Mutational analysis of a minibinder against a Croceivirga radicis STAS/SEC14 domain-containing protein

The starting design is a helical minibinder of 94 residues, modelled against a STAS/SEC14 domain-containing protein from Croceivirga radicis.

Target sequence: MLVLKRYIGLIKARSSMAFTINWLDSGVYVNHYGDVWVSDIHKTDNLLYGDERFNSISFQIYDMTGLEKVFEGEKEIKTVVGYDMGATFWKNKMKVAVVSDNNPMVEELYHVYKEGMAHTSWEINLFKTLEEAKSWCGSLKANFLDQ

Starting design: SEEEREELEKAIIKARQEQASLAMEVYVGGAEGLTREELKDIADRLVDLIAEFDPELAEEAIERFDEAETKQELADAIIENIKRLVAVQQEMLQ

Co-folded model of the target and the binder:
């Protein structure tokens, strides 16, 4: 049996982007919303690392407050961990903020990711609000959503 | 020149995506989860990438990969040489 992406009956996110990327002066804001596959988080990482602006940022904010369902799981998060671990070789300082308000699916992914990255120089934290994430990242003048 | 620096920066950015991918393959598969042939394929791809920046380092990497007696030693050597490539790239940008 060929089950392409294992979620054929639920794939509307494959025909439209379930995330947006907004580059800021010292960081990047990524919004994941709706139905999200963990492999799409990996695609986000690849887009960021292939962008010359990545060299100049000190933080990444992953806003997951609009996330409804997550497909794929721990195996796919470990690929994200491995990819980000590789990036720490050339980008030895980074703050990664995940924003979610008591969503158990996000907390499960976050836990796997934080544990996988625990030995690296990157700082990984979870916040309930975007404002808390902004404060931790030192982005005090940010109106990064009025674009 | 400024053009040469810009071309170098583009090459480094492109290489970094592959460097992260190679690290991911070693991390996810692990020495026990990959065959020696799979690890050798990863090592060969890394050598080709290093050679784009520093052919002498590429030859040193080949020697270290040939000296690895276990899959764990080969996996460790791959990660070490990714880090060495990063150091060369950073030096070239100075």
């Amino acid at each position: 049996m060929l089950v392409l992406k294992r979620y054929i009956g639920l794939i509307k996110a494959r025909s439209s982007m379930a995330f947006t990327i907004n580059w800021l002066d010292s960081g990047v804001y990524v919004n994941h919303y709706g139905d999200v596959w963990v492999s799409d988080i990996h695609k986000t990482d690849n887009l960021l690392y292939g962008d010359e602006r990545f060299n100049s940022i000190s933080f990444q904010i992953y806003d997951m407050t609009g996330l409804e369902k997550v497909f794929e799981g721990e195996k796919e998060i470990k690929t994200v961990v491995g990819y980000d671990m590789g990036a720490t070789f050339w980008k030895n300082k980074m703050k990664v903020a995940v924003v979610s308000d008591n969503n158990p699916m996000v907390e499960e992914l976050y836990h796997v990711y934080k544990e996988g990255m625990a030995h690296t120089s990157w700082e990984i934290n979870l916040f309930k609000t975007l404002e808390e994430a902004k404060s931790w990242c030192g982005s005090l003048k940010a109106n990064f959503l009025d674009q | 020149s400024e053009e040469e620096r810009e071309e170098l920066e583009k090459a480094i950015i492109k290489a970094r995506q592959e460097q992260a991918s190679l690290a991911m393959e070693v991390y996810v598969g692990g020495a026990e989860g990959l065959t020696r042939e799979e690890l050798k394929d990863i090592a060969d791809r890394l050598v080709d990438l290093i050679a784009e920046f520093d052919p002498e380092l590429a030859e040193e990497a080949i020697e270290r990969f040939d000296e690895a007696e276990t899959k764990q030693e080969l996996a460790d050597a791959i990660i070490e040489n990714i880090k060495r490539l990063v150091a060369v790239q950073q030096e070239m940008l100075q």

The binder meets a largely helical surface through its first and fourth helices. Along helix 1, I13 rests against target G50 and E52, while R16 and Q17 hydrogen-bond to target N55 and N46, respectively. Binder A20, M24, Y27 and V28 follow the target from W90 to T79. From helix 4, I79, I82, K83 and V86 surround target F89.

All structures and effects described here come from computational prediction rather than measurement. Each design is made from, and compared with, the best so far, called the working design.

1. Within the binder, I79->R and V86->I together greatly decrease predicted affinity. I79 lies against target F89, which arginine only grazes, whereas isoleucine at 86 retains the valine's contacts with target F89 and W90. Binder Q17 also loses a hydrogen bond to target N46, and binder V28 leaves target T79. A charged group probably suits the phenylalanine ring poorly, although the two mutations are not separated.

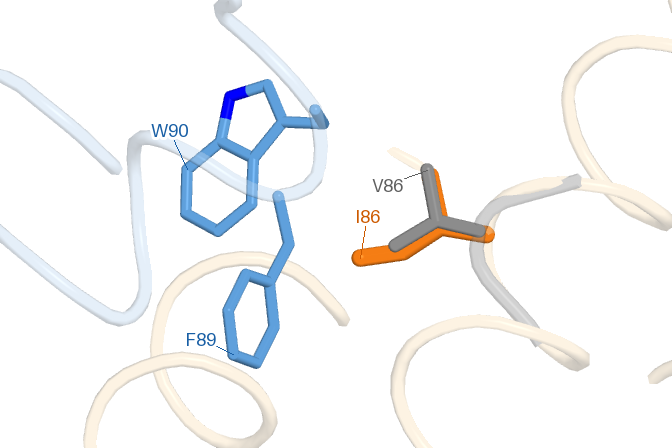
V86->I beside target F89 and W90, with the old side chain in gray, the new one in orange and target residues in blue. Throughout, dashed lines are the polar contacts of just the one model drawn; some don't hold up in repeat predictions, and the text doesn't count them.

2. The design with R16->T and Y27->H is predicted to bind far more weakly than the working design. It cannot be placed reliably on the target, so its contacts are unknown. Threonine is probably too short to replace R16 at target N55 and W90, and histidine is smaller than the tyrosine covering target V81, G82 and M85. Either mutation could be responsible.

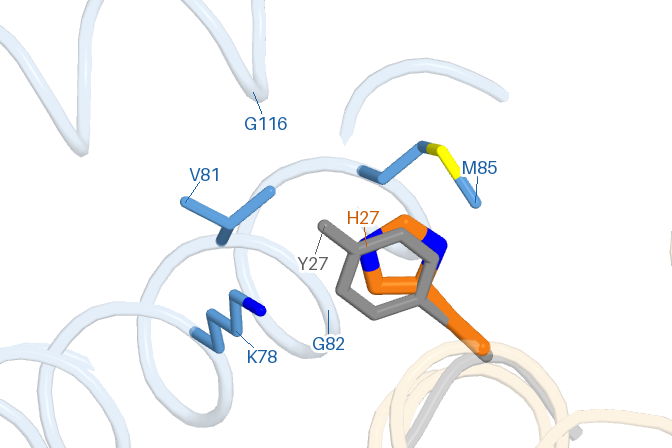
Y27->H with target K78, V81, G82 and M85.

3. With E67->Q, the modelled association is about as strong as in the working design. Position 67 is in helix 3, and neither glutamate nor glutamine makes lasting contact with the target, which plausibly explains why removing the charge matters little.

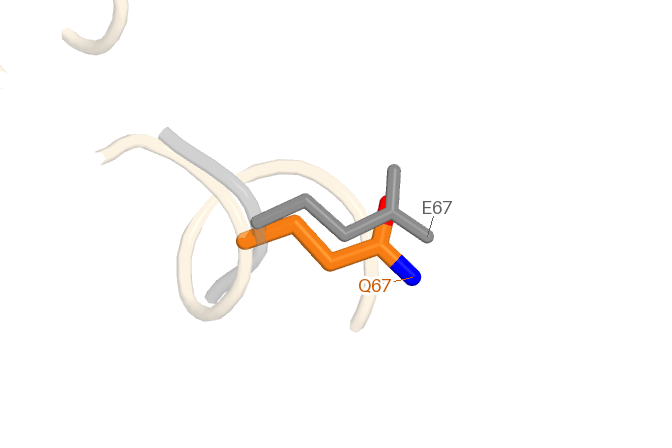
E67->Q, with no target residue near enough to be drawn.

4. For A20->E, the predicted outcome is a large loss of affinity. The alanine touches target Y83 and W90, while glutamate lies against target Y49, G86 and A87. Binder I12 gains target W90, and R16 gains hydrogen bonds to the backbone of target Y49 and D51, but binder Q17, Y27 and V28 each lose contact with part of the surface. The likely cost is burying a carboxylate among mostly nonpolar groups.

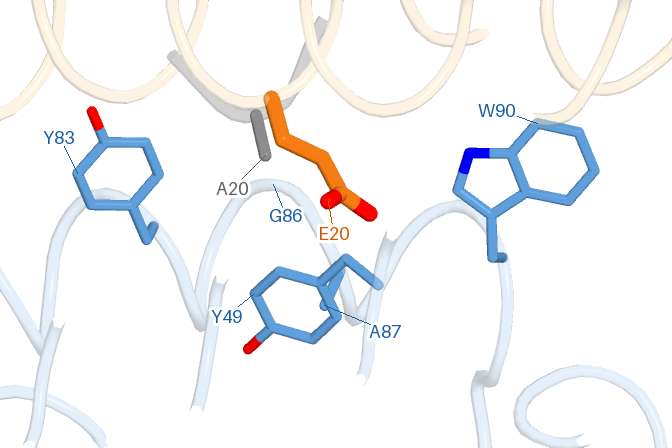
A20->E among target Y49, Y83, G86, A87 and W90.

5. Relative to the working design, M24->A with V86->M seems to strongly disfavor complex formation in the model. No dependable binding arrangement emerges. Alanine would leave bare much of the surface that M24 covers at target T79, G82 and Y83, while methionine might crowd the place of V86 beside target F89 and W90. Their shares of the loss are unknown.

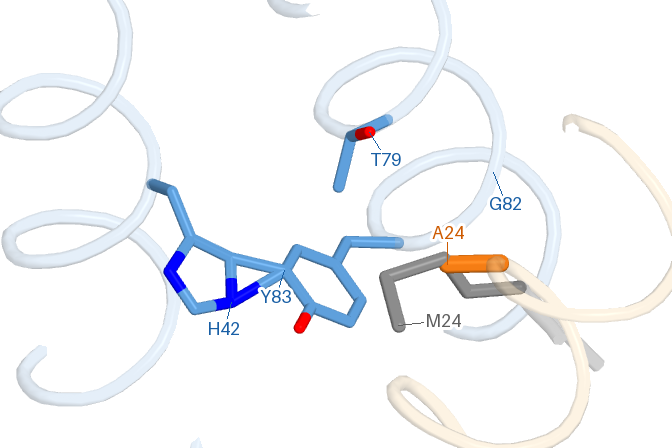
M24->A near target H42, T79, G82 and Y83.

6. Introducing A23->K and Y27->F sharply lowers predicted affinity. Again the binder's placement is uncertain. A23 only skims target G82, M85, G86 and F89, and a long, charged lysine may fit badly there. Phenylalanine preserves the ring that Y27 lays over target V81, G82 and M85, so lysine is the likelier cause, though it is not tested alone.

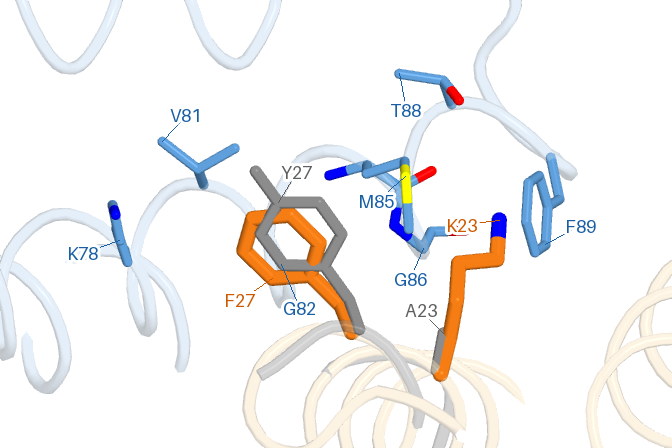
Y27->F and A23->K laid onto the earlier design's pose, near target V81, G82, M85, G86 and F89.

7. The design carrying A20->F and F65->Y is predicted to bind more tightly and becomes the working design, with both mutations carried forward. Phenylalanine keeps the alanine's contacts with target Y83 and W90 and extends to target Y49, G86 and A87, apparently filling an aromatic-lined hollow. Binder I12 reaches target W90, and R16 hydrogen-bonds to the backbone of target Y49 and D51; these gains also appear in design 4, so they do not ensure improvement. Position 65, in helix 3, has no steady contact before or after. The structure therefore points to F20, without isolating its effect.

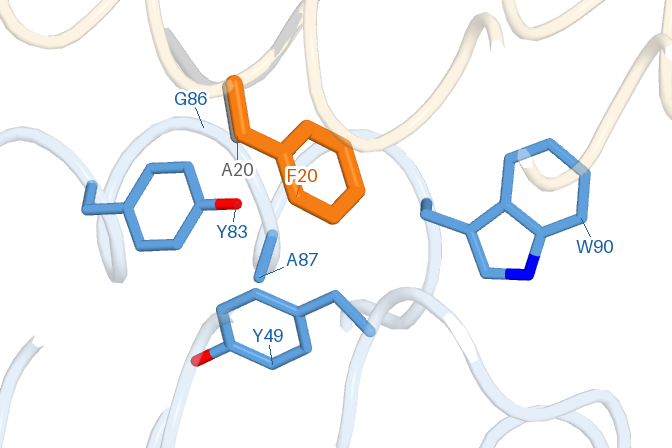
A20->F among target Y49, Y83, G86, A87 and W90.

8. With Y27->E, computed binding is about as strong as in the working design, which retains tyrosine. Glutamate touches target M85 but gives up the ring's contacts with target V81 and G82. The ring thus seems dispensable here, which casts some suspicion on the partner mutations in designs 2 and 6, although those lack F20 and Y65.

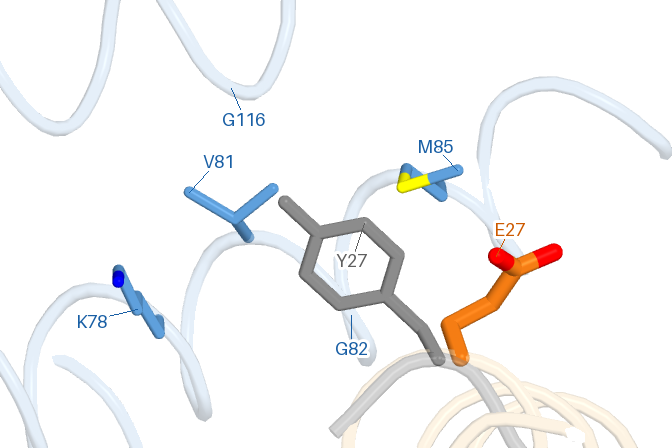
Y27->E with target K78, V81, G82 and M85.

9. For A23->V with Q89->E, essentially no change in affinity is predicted, and neither is kept. Valine settles against target M85, G86 and F89, more closely than alanine, and binder Y27 gains target K78. In helix 4, glutamate only brushes target W90, on which the glutamine rests. The effects may cancel, or both may be small.

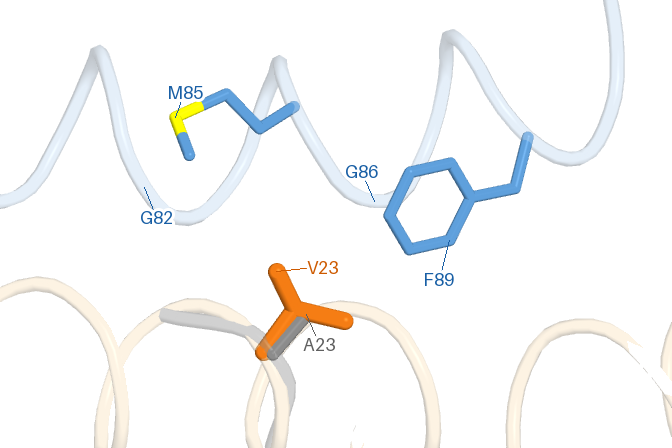
A23->V beside target G82, M85, G86 and F89.

10. Combining R16->K and F20->A is expected to disfavor complex formation. Lysine stays against target W90 but makes none of the arginine's hydrogen bonds to target Y49, D51 and N55. Alanine no longer reaches target Y49 or A87, and binder I12, Q89 and Q90 lose interactions with target W90. Both the arginine's branched hydrogen-bonding group and the ring's bulk plausibly matter, but their contributions are confounded.

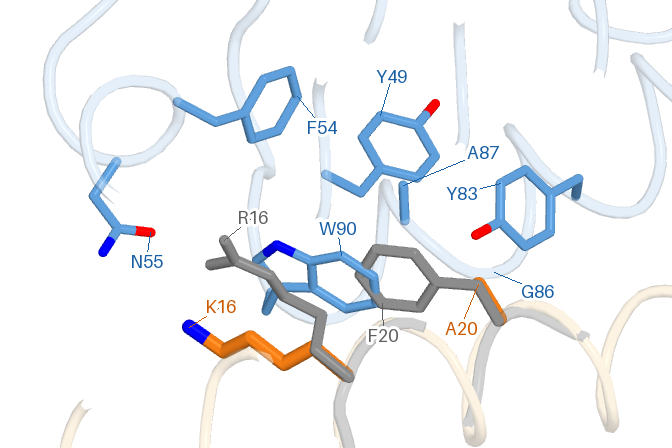
F20->A and R16->K with target Y49, N55, Y83, A87 and W90.

11. The M24->E mutation increases the binder's predicted affinity and joins the working design. Glutamate preserves the methionine's contacts with target T79, G82 and Y83 and adds a hydrogen bond to target H42. Unlike the glutamate at position 20, this one finds a polar partner, which probably accounts for the benefit.

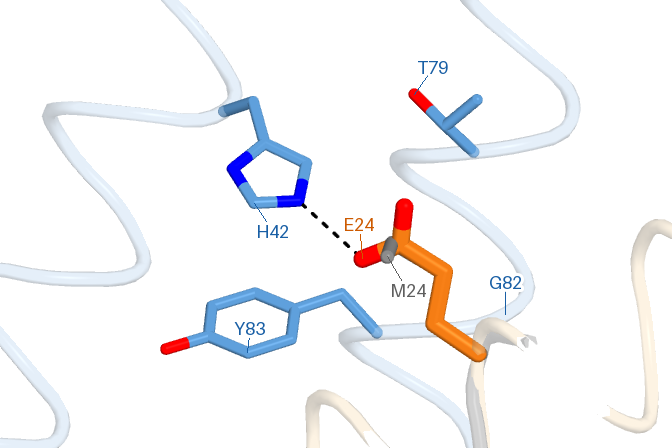
M24->E with target H42, T79, G82 and Y83.

12. The design with I13->R and V28->W is predicted to bind much more weakly. Arginine keeps the isoleucine's neighbours, target G50 and E52, adding contact with target D51, a hydrogen bond to the G50 backbone and a salt bridge to E52. Tryptophan keeps the valine's contact with target K78 but exchanges T79 for V81, and binder E24 closes against target H42. These contacts do not explain the loss, and they show that a new salt bridge need not mean a better design.

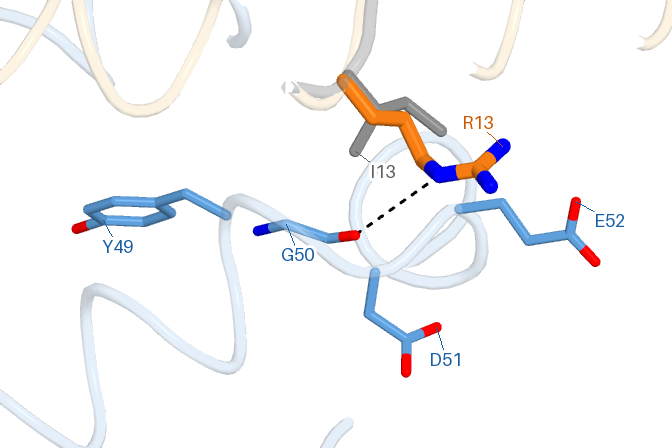
I13->R beside target Y49, G50, D51 and E52.

13. With E24->L, the modelled association is weaker than in the working design. Leucine still covers target T79, G82 and Y83 but cannot hydrogen-bond to target H42, and binder V28 loses target T79. Since both methionine and leucine fare worse than glutamate, the polar interaction appears to add something that nonpolar contact alone does not supply.

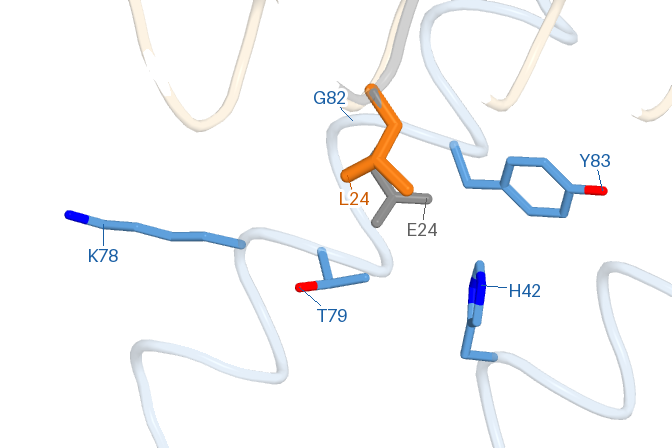
E24->L with target H42, T79, G82 and Y83.

14. For F20->H with Q90->M, the prediction is a loss of affinity. Histidine stays in the hollow and hydrogen-bonds to the backbone of target G86 and A87, but lacks the phenylalanine's contact with target W90. Methionine still touches that tryptophan, without the glutamine's hydrogen bond to its backbone. Binder L93 also leaves target W90, while R16 gains target F54. A looser hold on the tryptophan, from either mutation or both, is a plausible cause.

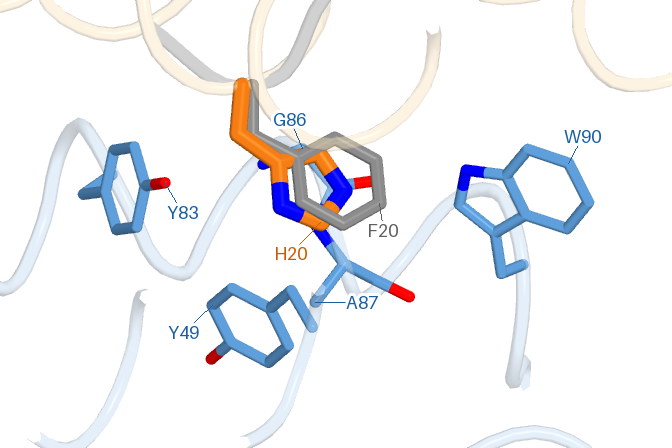
F20->H among target Y49, Y83, G86, A87 and W90.

15. Relative to the working design, F20->Y is predicted to disfavor complex formation. Tyrosine retains target Y49, Y83, G86 and A87, but both it and binder Q89 lose contact with target W90. The only chemical difference is a hydroxyl, which suggests that the hollow poorly accommodates extra length or polarity, consistent with the glutamate and histidine designs.

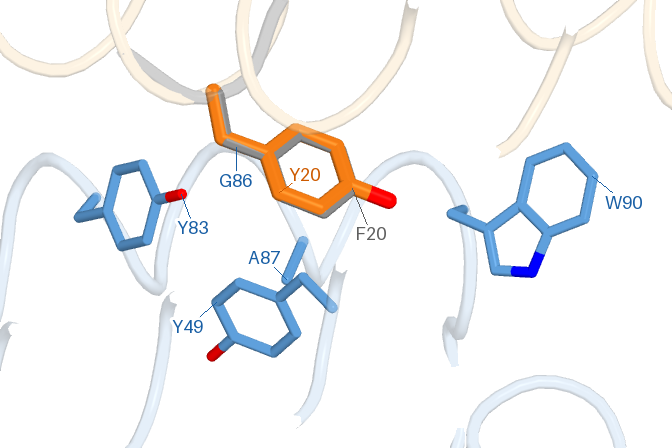
F20->Y among target Y49, Y83, G86, A87 and W90.

16. The I12->E mutation decreases the binder's predicted affinity. Isoleucine lies against target W90, whereas glutamate makes no persistent contact. A nonpolar side chain probably helps here by covering part of the indole ring.

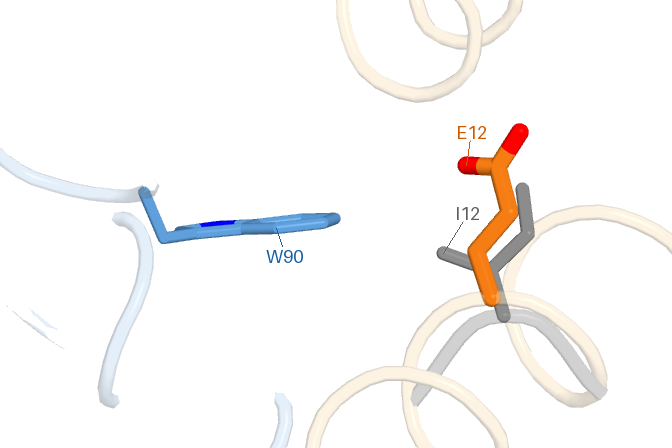
I12->E near target W90.

17. The design with V28->I and I79->L is predicted to bind about as well as the working design, which stays unchanged. Isoleucine keeps the valine's contacts with target K78 and T79. Leucine remains on target F89 and adds target M85, while binder Q89 loses target W90. Conservative aliphatic exchanges appear tolerated, in contrast to the designs containing R79 or W28.

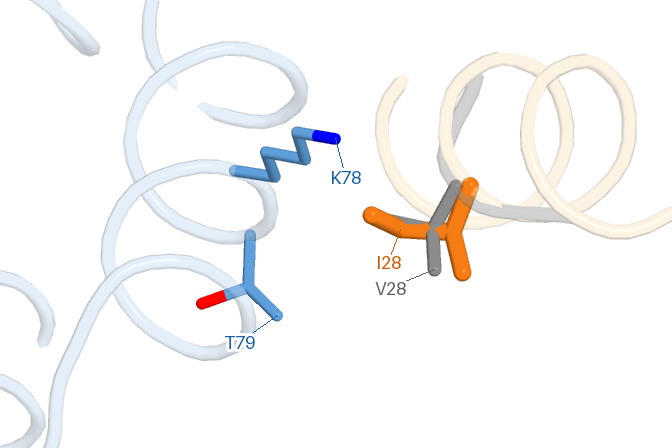
V28->I beside target K78 and T79.

The best design overall is design 11, which carries A20->F, M24->E and F65->Y. Its interface is modelled with confidence, and it is predicted to bind far better than the starting design.

Final design: SEEEREELEKAIIKARQEQFSLAEEVYVGGAEGLTREELKDIADRLVDLIAEFDPELAEEAIERYDEAETKQELADAIIENIKRLVAVQQEMLQ

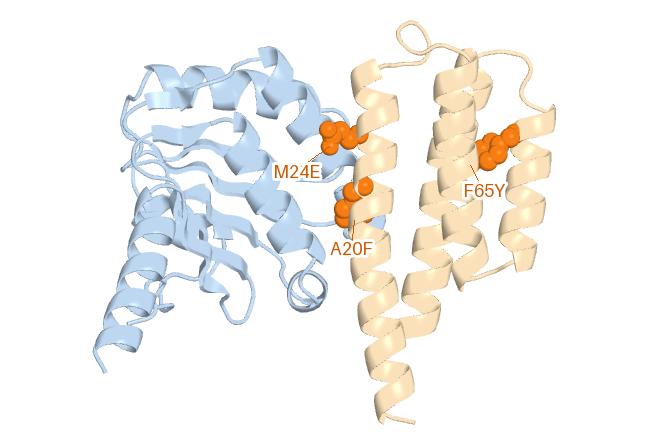
The final complex, with the target in pale blue, the binder in pale orange and the side chains that differ from the start as orange spheres.

The predictions favor a binder that fills the hollow formed by target Y49, Y83, G86, A87 and W90 with phenylalanine at position 20, and that reaches target H42 with glutamate at position 24. They favor a nonpolar residue at binder position 12 against target W90 and, on evidence from paired mutations, arginine at 16 for hydrogen bonds to target Y49, D51 and N55. Binder Q17 hydrogen-bonds to target N46, and helix 4 surrounds target F89 and W90 with largely aliphatic side chains and a backbone hydrogen bond from Q90, although none of these is tested alone. Binder positions 27 and 67 appear more permissive, and modest aliphatic residues are tolerated at 23, 28 and 79.

The predictions argue against glutamate at binder position 12 or 20, tyrosine at 20, and purely nonpolar side chains at 24. Less certainly, they discourage histidine at 20, long positive residues at 13, 23 or 79, and tryptophan at 28. In general, they favor nonpolar cover for the target's aromatic residues, with polar groups placed where a partner is within reach and that cover is preserved.